Mutational analysis of a minibinder against a hemerythrin-like domain-containing protein

The target is a hemerythrin-like domain-containing protein from Zhouia amylolytica.

Target sequence: MVLYSNPKYLEWKGVEEMHHDATRWMSELQFLENEHRFLEDLLGTYFLKLSSEKYYDEGKSIAQELSVIGDQIKPYIDEVRSHNNELEVLIDGVDQPFEEKEVKATHRMLQDKIVHFISQFNELKLKLYVVVQEIMKESKAKHLLK

Starting binder sequence: DPDRRLERSAIQLGRALAEDPDLDDEDREELREKVRAVEDEDDFDPAALIALVKLIIRLLANR

The two are predicted to dock like this:
Amino acid sequence: MVLYSNPKYLEWKGVEEMHHDATRWMSELQFLENEHRFLEDLLGTYFLKLSSEKYYDEGKSIAQELSVIGDQIKPYIDEVRSHNNELEVLIDGVDQPFEEKEVKATHRMLQDKIVHFISQFNELKLKLYVVVQEIMKESKAKHLLK
Amino acid sequence: DPDRRLERSAIQLGRALAEDPDLDDEDREELREKVRAVEDEDDFDPAALIALVKLIIRLLANR
């Protein structure tokens, strides 16, 4: 179905929708920065400080994965910011030629990267929560008193 | 101090989560209450911190 009656009008409509998505992605990634910081501190409190031989290898594996995934957050924020800045220029009407199809291709590629990244983050997060809850059940909670 | 570091990051995350428009009012109110309980202590309160951490984990596991 052809939805376009005026290419210029459609270009504006698509750009505004993409800007909304990019703004949401920025908010989500900034929340992930807070969550990642919390997870790093949670891990440091329960695994590296309190780990027994039982959890030591698993804790080290999770710590490495958490560090690797955390290093990706700021680069994704930078990519979204750059994309969002381009979208804002197009919305404000500043004369900077850019093809709608190239902007849409960039948007789809970035959306795929971010959705996949959030899924990876959530999988690691749940792995960490399971182990922390097990440690807390074994009375490791009293270590916060030292 | 790792315990104080976790306290600070839990407070910061709790505040950010409380601004989530998809969080229902009951969970938002409980979250804000537990954040205040940790913030209002002059000394480190491990029971308050553990309560906040457990709530954060429960809410984020359902996101």
């Amino acid at each position: 179905m052809v939805l376009y009656s005026n290419p210029k009008y459609l270009e504006w409509k698509g750009v505004e929708e993409m800007h909304h998505d990019a703004t949401r992605w920025m908010s989500e990634l900034q929340f992930l920065e807070n969550e990642h910081r919390f997870l790093e501190d949670l891990l440091g409190t329960y695994f590296l400080k309190l780990s027994s031989e039982k959890y030591y290898d698993e804790g080290k594996s999770i710590a490495q994965e958490l560090s690797v995934i955390g290093d990706q957050i700021k680069p994704y924020i930078d990519e979204v910011r750059s994309h969002n800045n381009e979208l804002e220029v197009l919305i404000d009407g500043v004369d900077q030629p850019f093809e709608e199809k190239e902007v849409k291709a960039t948007h789809r590629m970035l959306q795929d990267k971010i959705v996949h990244f959030i899924s990876q983050f959530n999988e690691l997060k749940l792995k960490l929560y399971v182990v922390v809850q097990e440690i807390m059940k074994e009375s490791k909670a009293k270590h916060l008193l030292k | 101090d790792p315990d104080r570091r976790l306290e600070r990051s839990a407070i910061q995350l709790g505040r950010a989560l409380a601004e989530d428009p998809d969080l229902d009012d009951e969970d938002r109110e409980e979250l804000r209450e537990k954040v205040r309980a940790v913030e209002d202590e002059d000394d480190f309160d491990p029971a308050a911190l553990i309560a906040l951490v457990k709530l954060i984990i429960r809410l984020l596991a359902n996101r």

Nothing here is measured in a binding experiment; all structures and outcomes are computed predictions.

(1) Introduced into the starting binder, p.Leu13Ala is a large setback for predicted binding. Leu13, in the binder's first helix, lies against target Phe31, Asn34, Glu35 and Phe38, whereas the alanine variant has no reliable placement on the target. A methyl group is probably too small to fill the space between these residues. The starting sequence remains the working design.

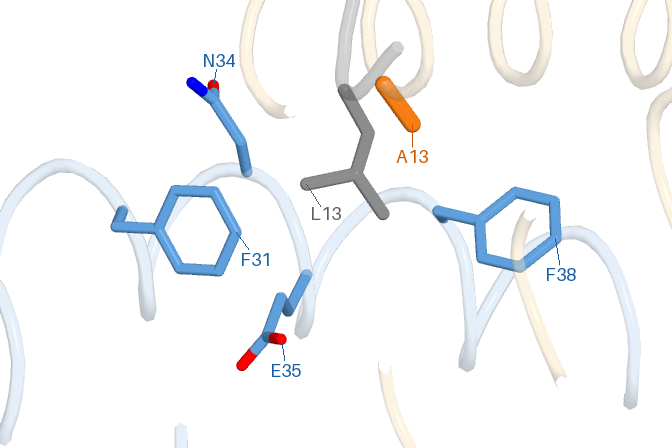
The p.Leu13Ala site, with the old side chain in gray, the new one in orange, and target Phe31, Asn34, Glu35 and Phe38 in blue. The close-ups each come from a single predicted structure, whose polar contacts are dashed; the text goes by what most predictions agree on, which may be fewer bonds.

(2) Compared with the working design, p.Leu6Phe is predicted to bind far worse. Binder Leu6, also in helix 1, contacts target Phe38, Asp41, Leu42 and Thr45. Phenylalanine exchanges Thr45 for target Tyr46, and binder Gln12 loses its hydrogen bond to target Asn34. The larger ring may shift the helix, which suggests that hydrophobicity alone is insufficient here. Leu6 is retained.

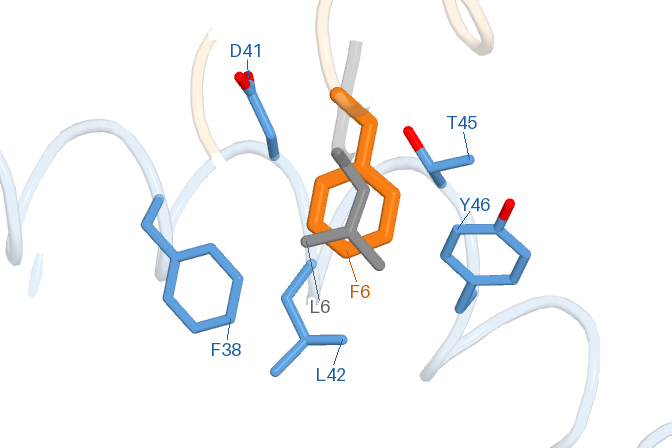
The p.Leu6Phe site with target Phe38, Asp41, Leu42, Thr45 and Tyr46.

(3) The mutation p.Ala10Ser improves predicted affinity for the target. Alanine and serine at this helix 1 position both rest against target Phe38. Serine adds a hydroxyl with little extra bulk, but no new hydrogen bond to the target appears, so the contacts do not explain the gain. This variant becomes the working design.

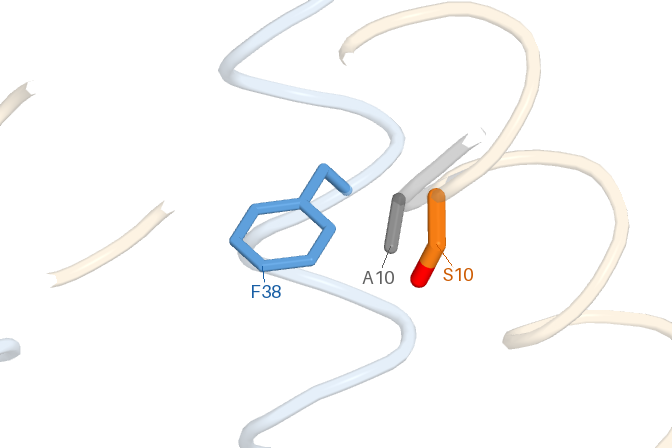
The p.Ala10Ser site beside target Phe38.

(4) For p.Leu6Met + p.Ser10Leu + p.Lys54Phe, the computed verdict is a large loss. In the working design, binder Leu6 and Ser10 both meet target Phe38, and Lys54, in binder helix 3, meets target Met136. The variant yields no dependable complex. Leucine at position 10 may crowd the Phe38 ring, although its effect cannot be separated from the others. None of the mutations is kept.

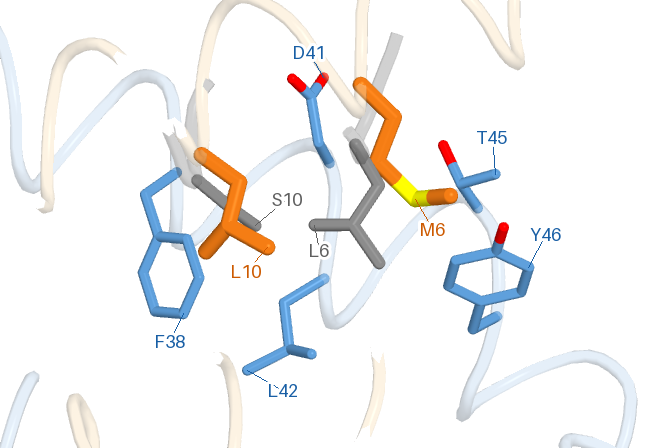
The p.Leu6Met and p.Ser10Leu sites, overlaid on the earlier design's pose, with target Phe38, Asp41, Leu42, Thr45 and Tyr46.

(5) Carrying p.Leu6His, the binder forms a predicted interaction that is weaker than that of the working design. Histidine preserves the leucine's contacts with target Phe38, Asp41 and Leu42 and also reaches Thr45 and Tyr46. However, binder Ser9 loses contact with target Phe38, and binder Ile50 with target Leu144 and Leu145. The polar imidazole probably suits this largely nonpolar patch less well, despite touching more of it. Leu6 stays.

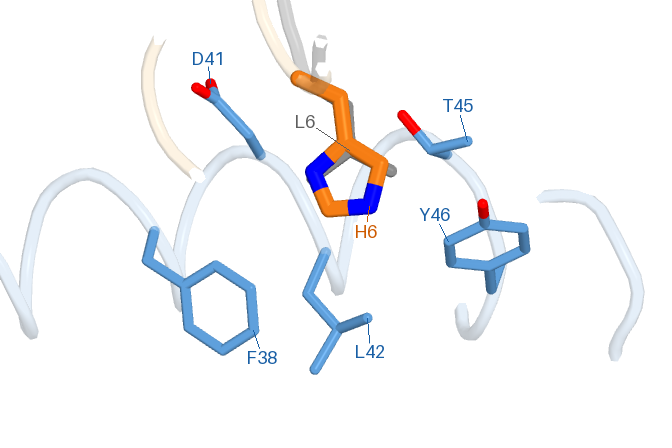
The p.Leu6His site with target Phe38, Asp41, Leu42, Thr45 and Tyr46.

(6) With p.Leu13Asp, the modelled hold of the binder on the target loosens greatly. The leucine's packing against target Phe31, Asn34, Glu35 and Phe38 gives way to an uncertain binding mode. Aspartate would put a negative charge between aromatic rings and near target Glu35. Together with variant 1, this suggests that position 13 needs substantial nonpolar bulk. The working design is unchanged.

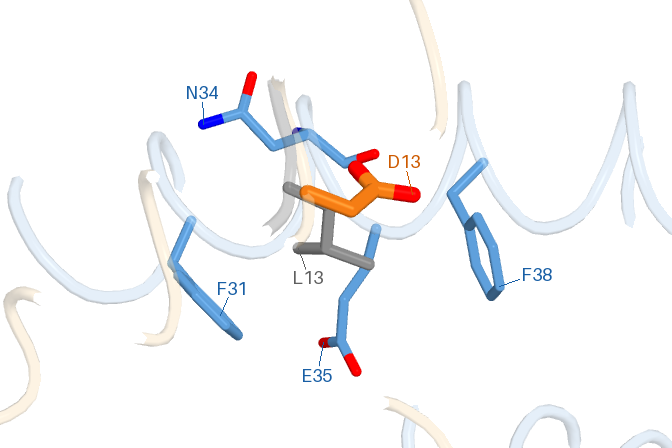
The p.Leu13Asp site, overlaid on the earlier design's pose, with target Phe31, Asn34, Glu35 and Phe38.

(7) Introduced together, p.Ser9Pro + p.Gln12Asp + p.Leu60Phe are a major setback for predicted binding. Beforehand, binder Ser9 hydrogen-bonds to target Asp41, binder Gln12 does so to target Asn34 and Arg37, and Leu60 in binder helix 3 lies against target Phe31, Glu35 and Tyr129. The variant cannot be placed with confidence. Proline removes the serine hydroxyl and may distort helix 1, but the shorter aspartate or bulkier phenylalanine could also contribute. The set is discarded.

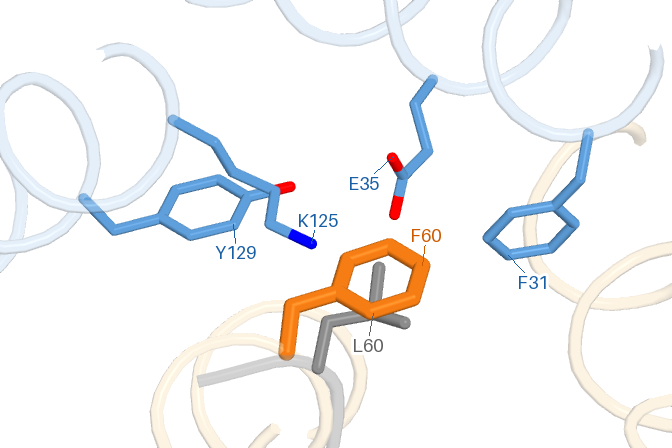
The p.Leu60Phe site with target Phe31, Glu35, Lys125 and Tyr129.

(8) Relative to the working design, p.Gln12Arg + p.Ile50Glu + p.Ile57Met is predicted to bind better. In binder helix 3, Ile57 contacts target Tyr129 and Gln133, and the longer, flexible methionine extends this to Phe38, Val132 and Met136. Binder Val53 also gains contact with target Met136, and binder Leu60 gains a backbone hydrogen bond to target Lys125. The other changes look less favorable. Binder Arg12 touches target Asn34 but lacks the glutamine's hydrogen bonds and brings a like charge near target Arg37. Binder Glu50 gives up the isoleucine's packing with target Leu144 and Leu145 and only grazes Tyr46 and Met136. Met57 is thus a plausible source of the gain, but no variant isolates it. All three mutations enter the working design.

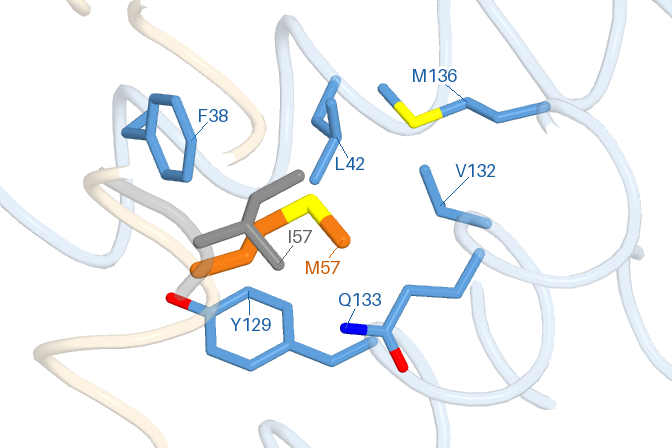
The p.Ile57Met site with target Phe38, Leu42, Tyr129, Val132, Gln133 and Met136.

(9) The mutation p.Leu60Thr raises predicted affinity for the target. Threonine relinquishes the leucine's packing against target Phe31, Glu35 and Tyr129, keeps the backbone hydrogen bond to target Lys125 and adds a hydrogen bond to Tyr129. Binder Val53 loses its contact with target Met136. A small polar partner for the tyrosine appears to be worth more here than the lost packing. Thr60 is carried forward.

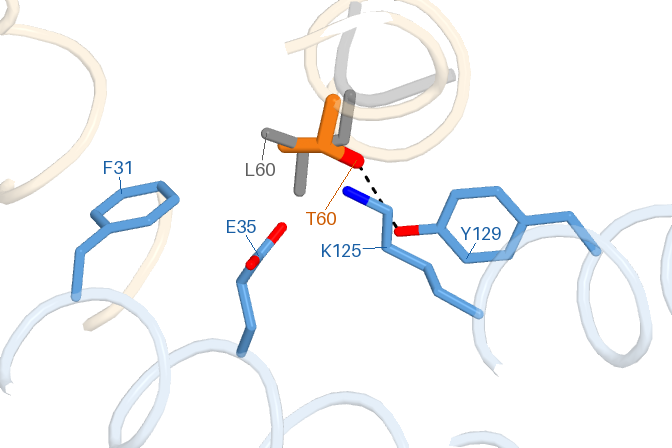
The p.Leu60Thr site with target Phe31, Glu35, Lys125 and Tyr129.

(10) The computed verdict on p.Leu6Met + p.Ser9Ala + p.Ser10Asp is a heavy loss. Binder Met6 lacks the leucine's contact with target Thr45, and binder Ala9 touches target Asp41 without the serine's hydrogen bond or its packing against Arg37 and Phe38. Binder Asp10 sets a charge against target Phe38, which is probably unfavorable. The backbone hydrogen bond from binder Pro2 to target Thr45 also disappears, and a new salt bridge between binder Arg5 and target Asp41 evidently fails to compensate. The individual effects are unresolved, and the variant is dropped.

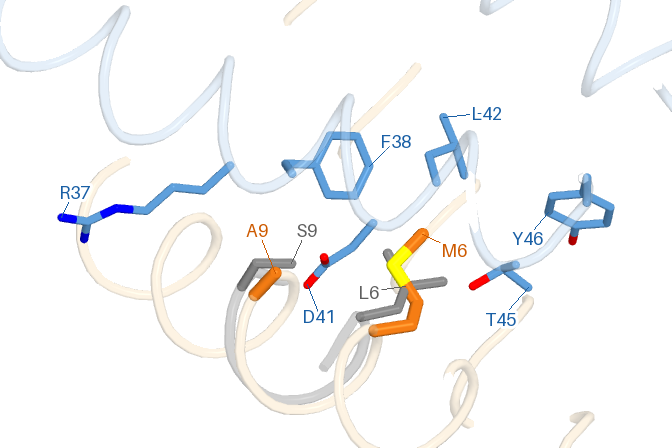
The p.Leu6Met and p.Ser9Ala sites with target Arg37, Phe38, Asp41, Leu42, Thr45 and Tyr46.

(11) Carrying p.Lys54Gln, the binder forms a predicted interaction that roughly matches that of the working design. Both side chains lean on target Met136 from helix 3, so the contact probably depends on their aliphatic portions more than on a positive charge. The working design keeps Lys54.

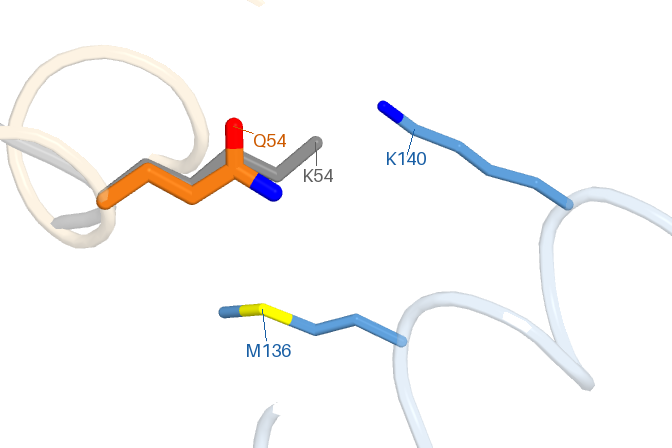
The p.Lys54Gln site with target Met136 and Lys140.

(12) With p.Leu6Tyr + p.Ser10Ile + p.Glu50Ser, the binder's predicted hold on the target loosens sharply. No credible arrangement of the complex emerges. Binder Glu50 only brushes target Tyr46 and Met136 in the working design, whereas binder Leu6 and Ser10 both sit against target Phe38. Added bulk at the helix 1 positions is therefore the likelier cause, consistent with variants 2 and 4, though it is not tested separately here. These mutations are not adopted.

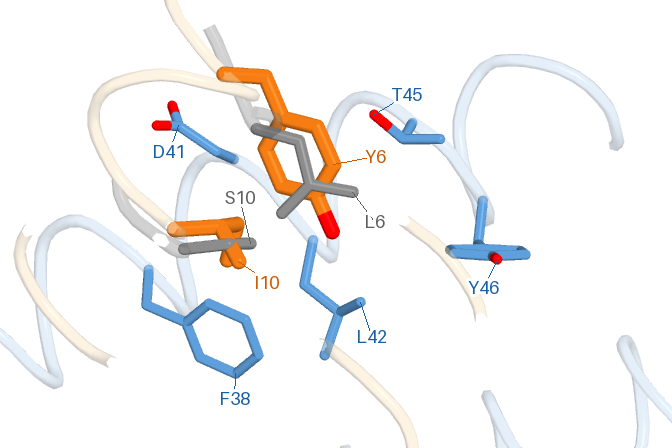
The p.Leu6Tyr and p.Ser10Ile sites, overlaid on the earlier design's pose, with target Phe38, Asp41, Leu42, Thr45 and Tyr46.

(13) Introduced into the working design, p.Arg5Lys + p.Ser10Ala + p.Phe44Val is an essentially neutral change for predicted binding. In binder helix 1, Lys5 settles against target Asp41, which the arginine only skims, and Ala10 maintains the contact with target Phe38. Binder position 44, in a loop, makes no persistent target contact with either side chain. The advantage of serine in variant 3 may depend on the surrounding sequence or be offset by the other mutations. The working design stands.

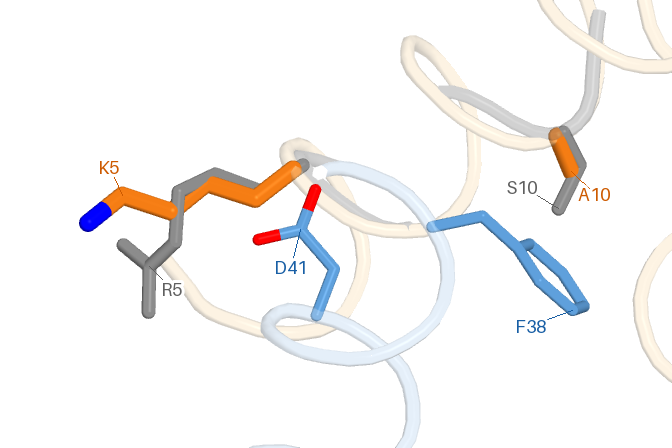
The p.Ser10Ala and p.Arg5Lys sites with target Phe38 and Asp41.

(14) Against the working design, p.Ser10Ala + p.Arg12Pro + p.Asn62Lys is about equivalent in predicted binding. Binder Ala10 again meets target Phe38, and binder loop position 62 has no stable target contact before or after. At binder position 12, proline removes both the contact with target Asn34 and the like charge near target Arg37. These effects may cancel, although the contacts do not explain why the helix tolerates proline. Nothing is carried forward.

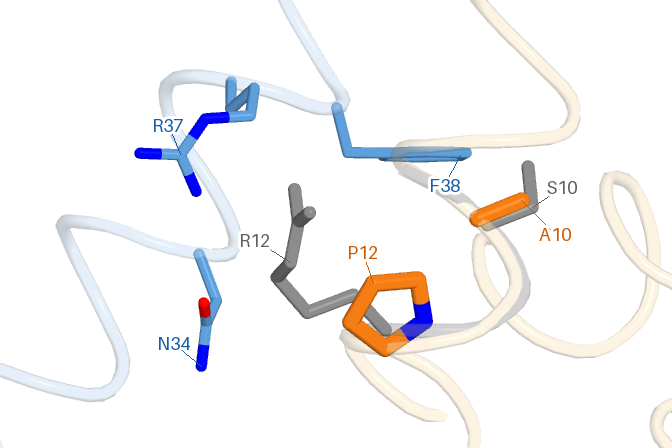
The p.Arg12Pro and p.Ser10Ala sites with target Asn34, Arg37 and Phe38.

(15) The combination p.Leu6Arg + p.Ser10Val + p.Arg63Asp greatly weakens predicted affinity. Binder Arg6 contacts target Asp41 and hydrogen-bonds to Thr45 but abandons Phe38 and Leu42. Binder Val10 still touches target Phe38, while binder Ser9 no longer does. At the binder's C terminus, Arg63 lies against target Phe31, whereas aspartate only grazes target Asn122, Lys125 and Leu126. As in variant 10, binder Arg5 gains a salt bridge to target Asp41 and binder Pro2 loses its hydrogen bond to target Thr45. Poorer coverage of the target's phenylalanines plausibly underlies the loss, and the set is rejected.

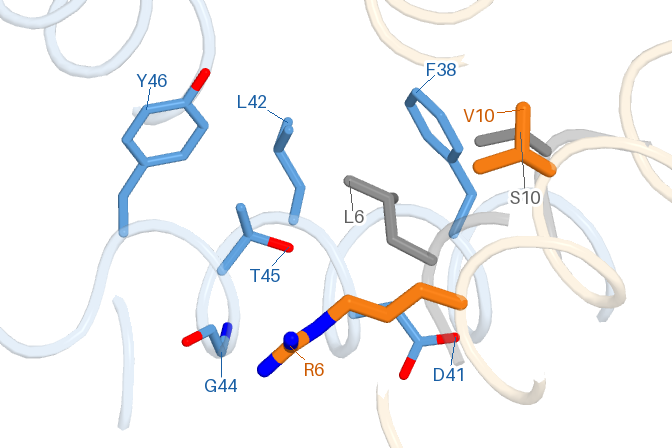
The p.Leu6Arg and p.Ser10Val sites with target Phe38, Asp41, Leu42, Gly44, Thr45 and Tyr46.

(16) For p.Arg12Asn, the computed verdict is approximately neutral. The arginine touches target Asn34 close to target Arg37, while the shorter asparagine makes no lasting target contact. Arginine thus seems dispensable at binder position 12, which argues against its contacts driving the gain in variant 8. Arg12 nevertheless remains in the working design.

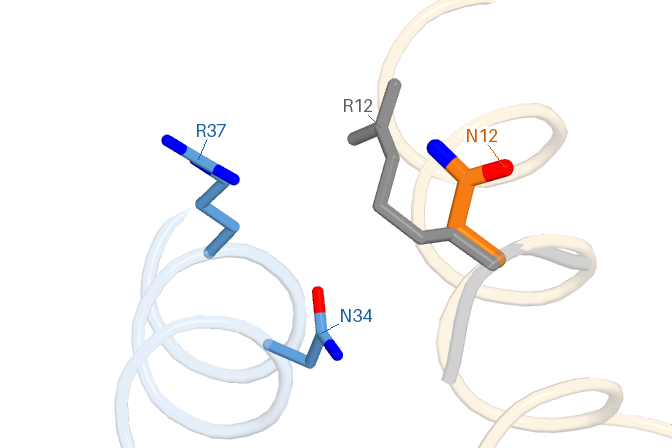
The p.Arg12Asn site with target Asn34 and Arg37.

(17) With p.Asp3Ser, the modelled hold of the binder on the target is essentially unchanged. Asp3, near the start of binder helix 1, forms a salt bridge with target Lys49, whereas serine makes only marginal contact with target Thr45. Binder Arg5 gains a salt bridge with target Asp41, so either one ion pair substitutes for the other or the original contributes little. Asp3 is retained.

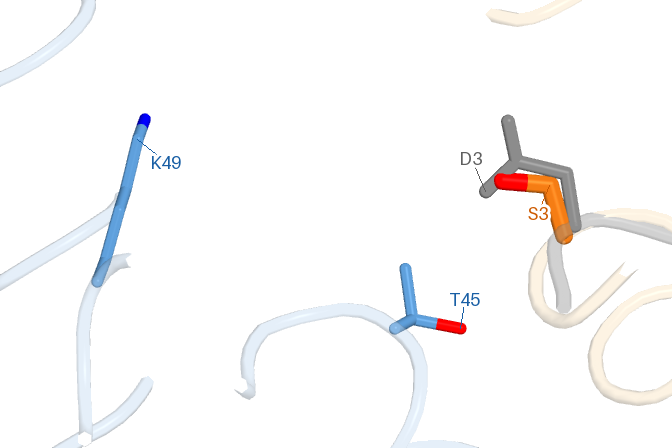
The p.Asp3Ser site with target Thr45 and Lys49.

The best design overall is variant 9, which carries p.Ala10Ser + p.Gln12Arg + p.Ile50Glu + p.Ile57Met + p.Leu60Thr. It is predicted to bind far better than the starting binder, and its interface is modelled with confidence.

Final binder sequence: DPDRRLERSSIRLGRALAEDPDLDDEDREELREKVRAVEDEDDFDPAALEALVKLIMRLTANR

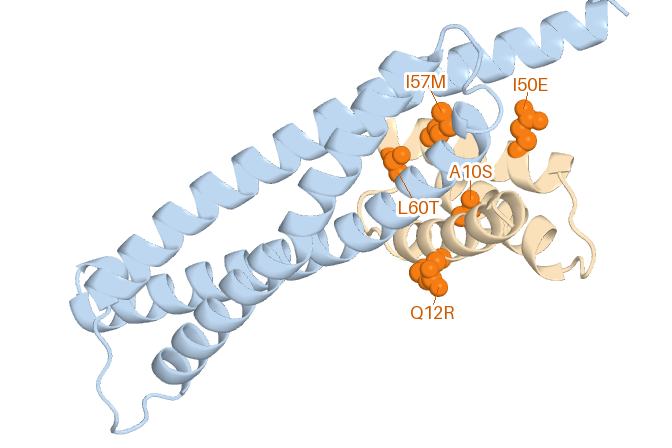
The whole final complex, with the target in pale blue, the binder in pale orange, and side chains that differ from the start as orange spheres.

The predictions favor a binder that covers target Phe31, Phe38 and Leu42 with well-fitted side chains, chiefly from helix 1. Leucine is preferred at binder position 13 over alanine or aspartate, and at position 6 over phenylalanine or histidine; every combination that replaces Leu6 also fares far worse. Binder position 10, against target Phe38, appears to need a small residue such as serine or alanine, although larger or charged residues are tested only alongside changes at position 6. Binder Ser9 supplies a hydrogen bond to target Asp41 that seems worth preserving, again on evidence from combined mutations.

On binder helix 3, the predictions favor threonine at position 60 as a small hydrogen-bonding partner for target Tyr129. Less certainly, they favor a flexible nonpolar methionine at position 57, reaching from target Phe38 to Tyr129, Val132 and Gln133. Binder Ala16, Leu17, Val53 and Ile56 add nonpolar cover over the target's phenylalanines but are untested, while binder positions 3, 5, 12, 44, 54 and 62 each tolerate some substitution. The changes to avoid are those that shrink or charge binder Leu13, replace Leu6, or risk crowding or uncovering target Phe38, even when they bring a new hydrogen bond or salt bridge nearby.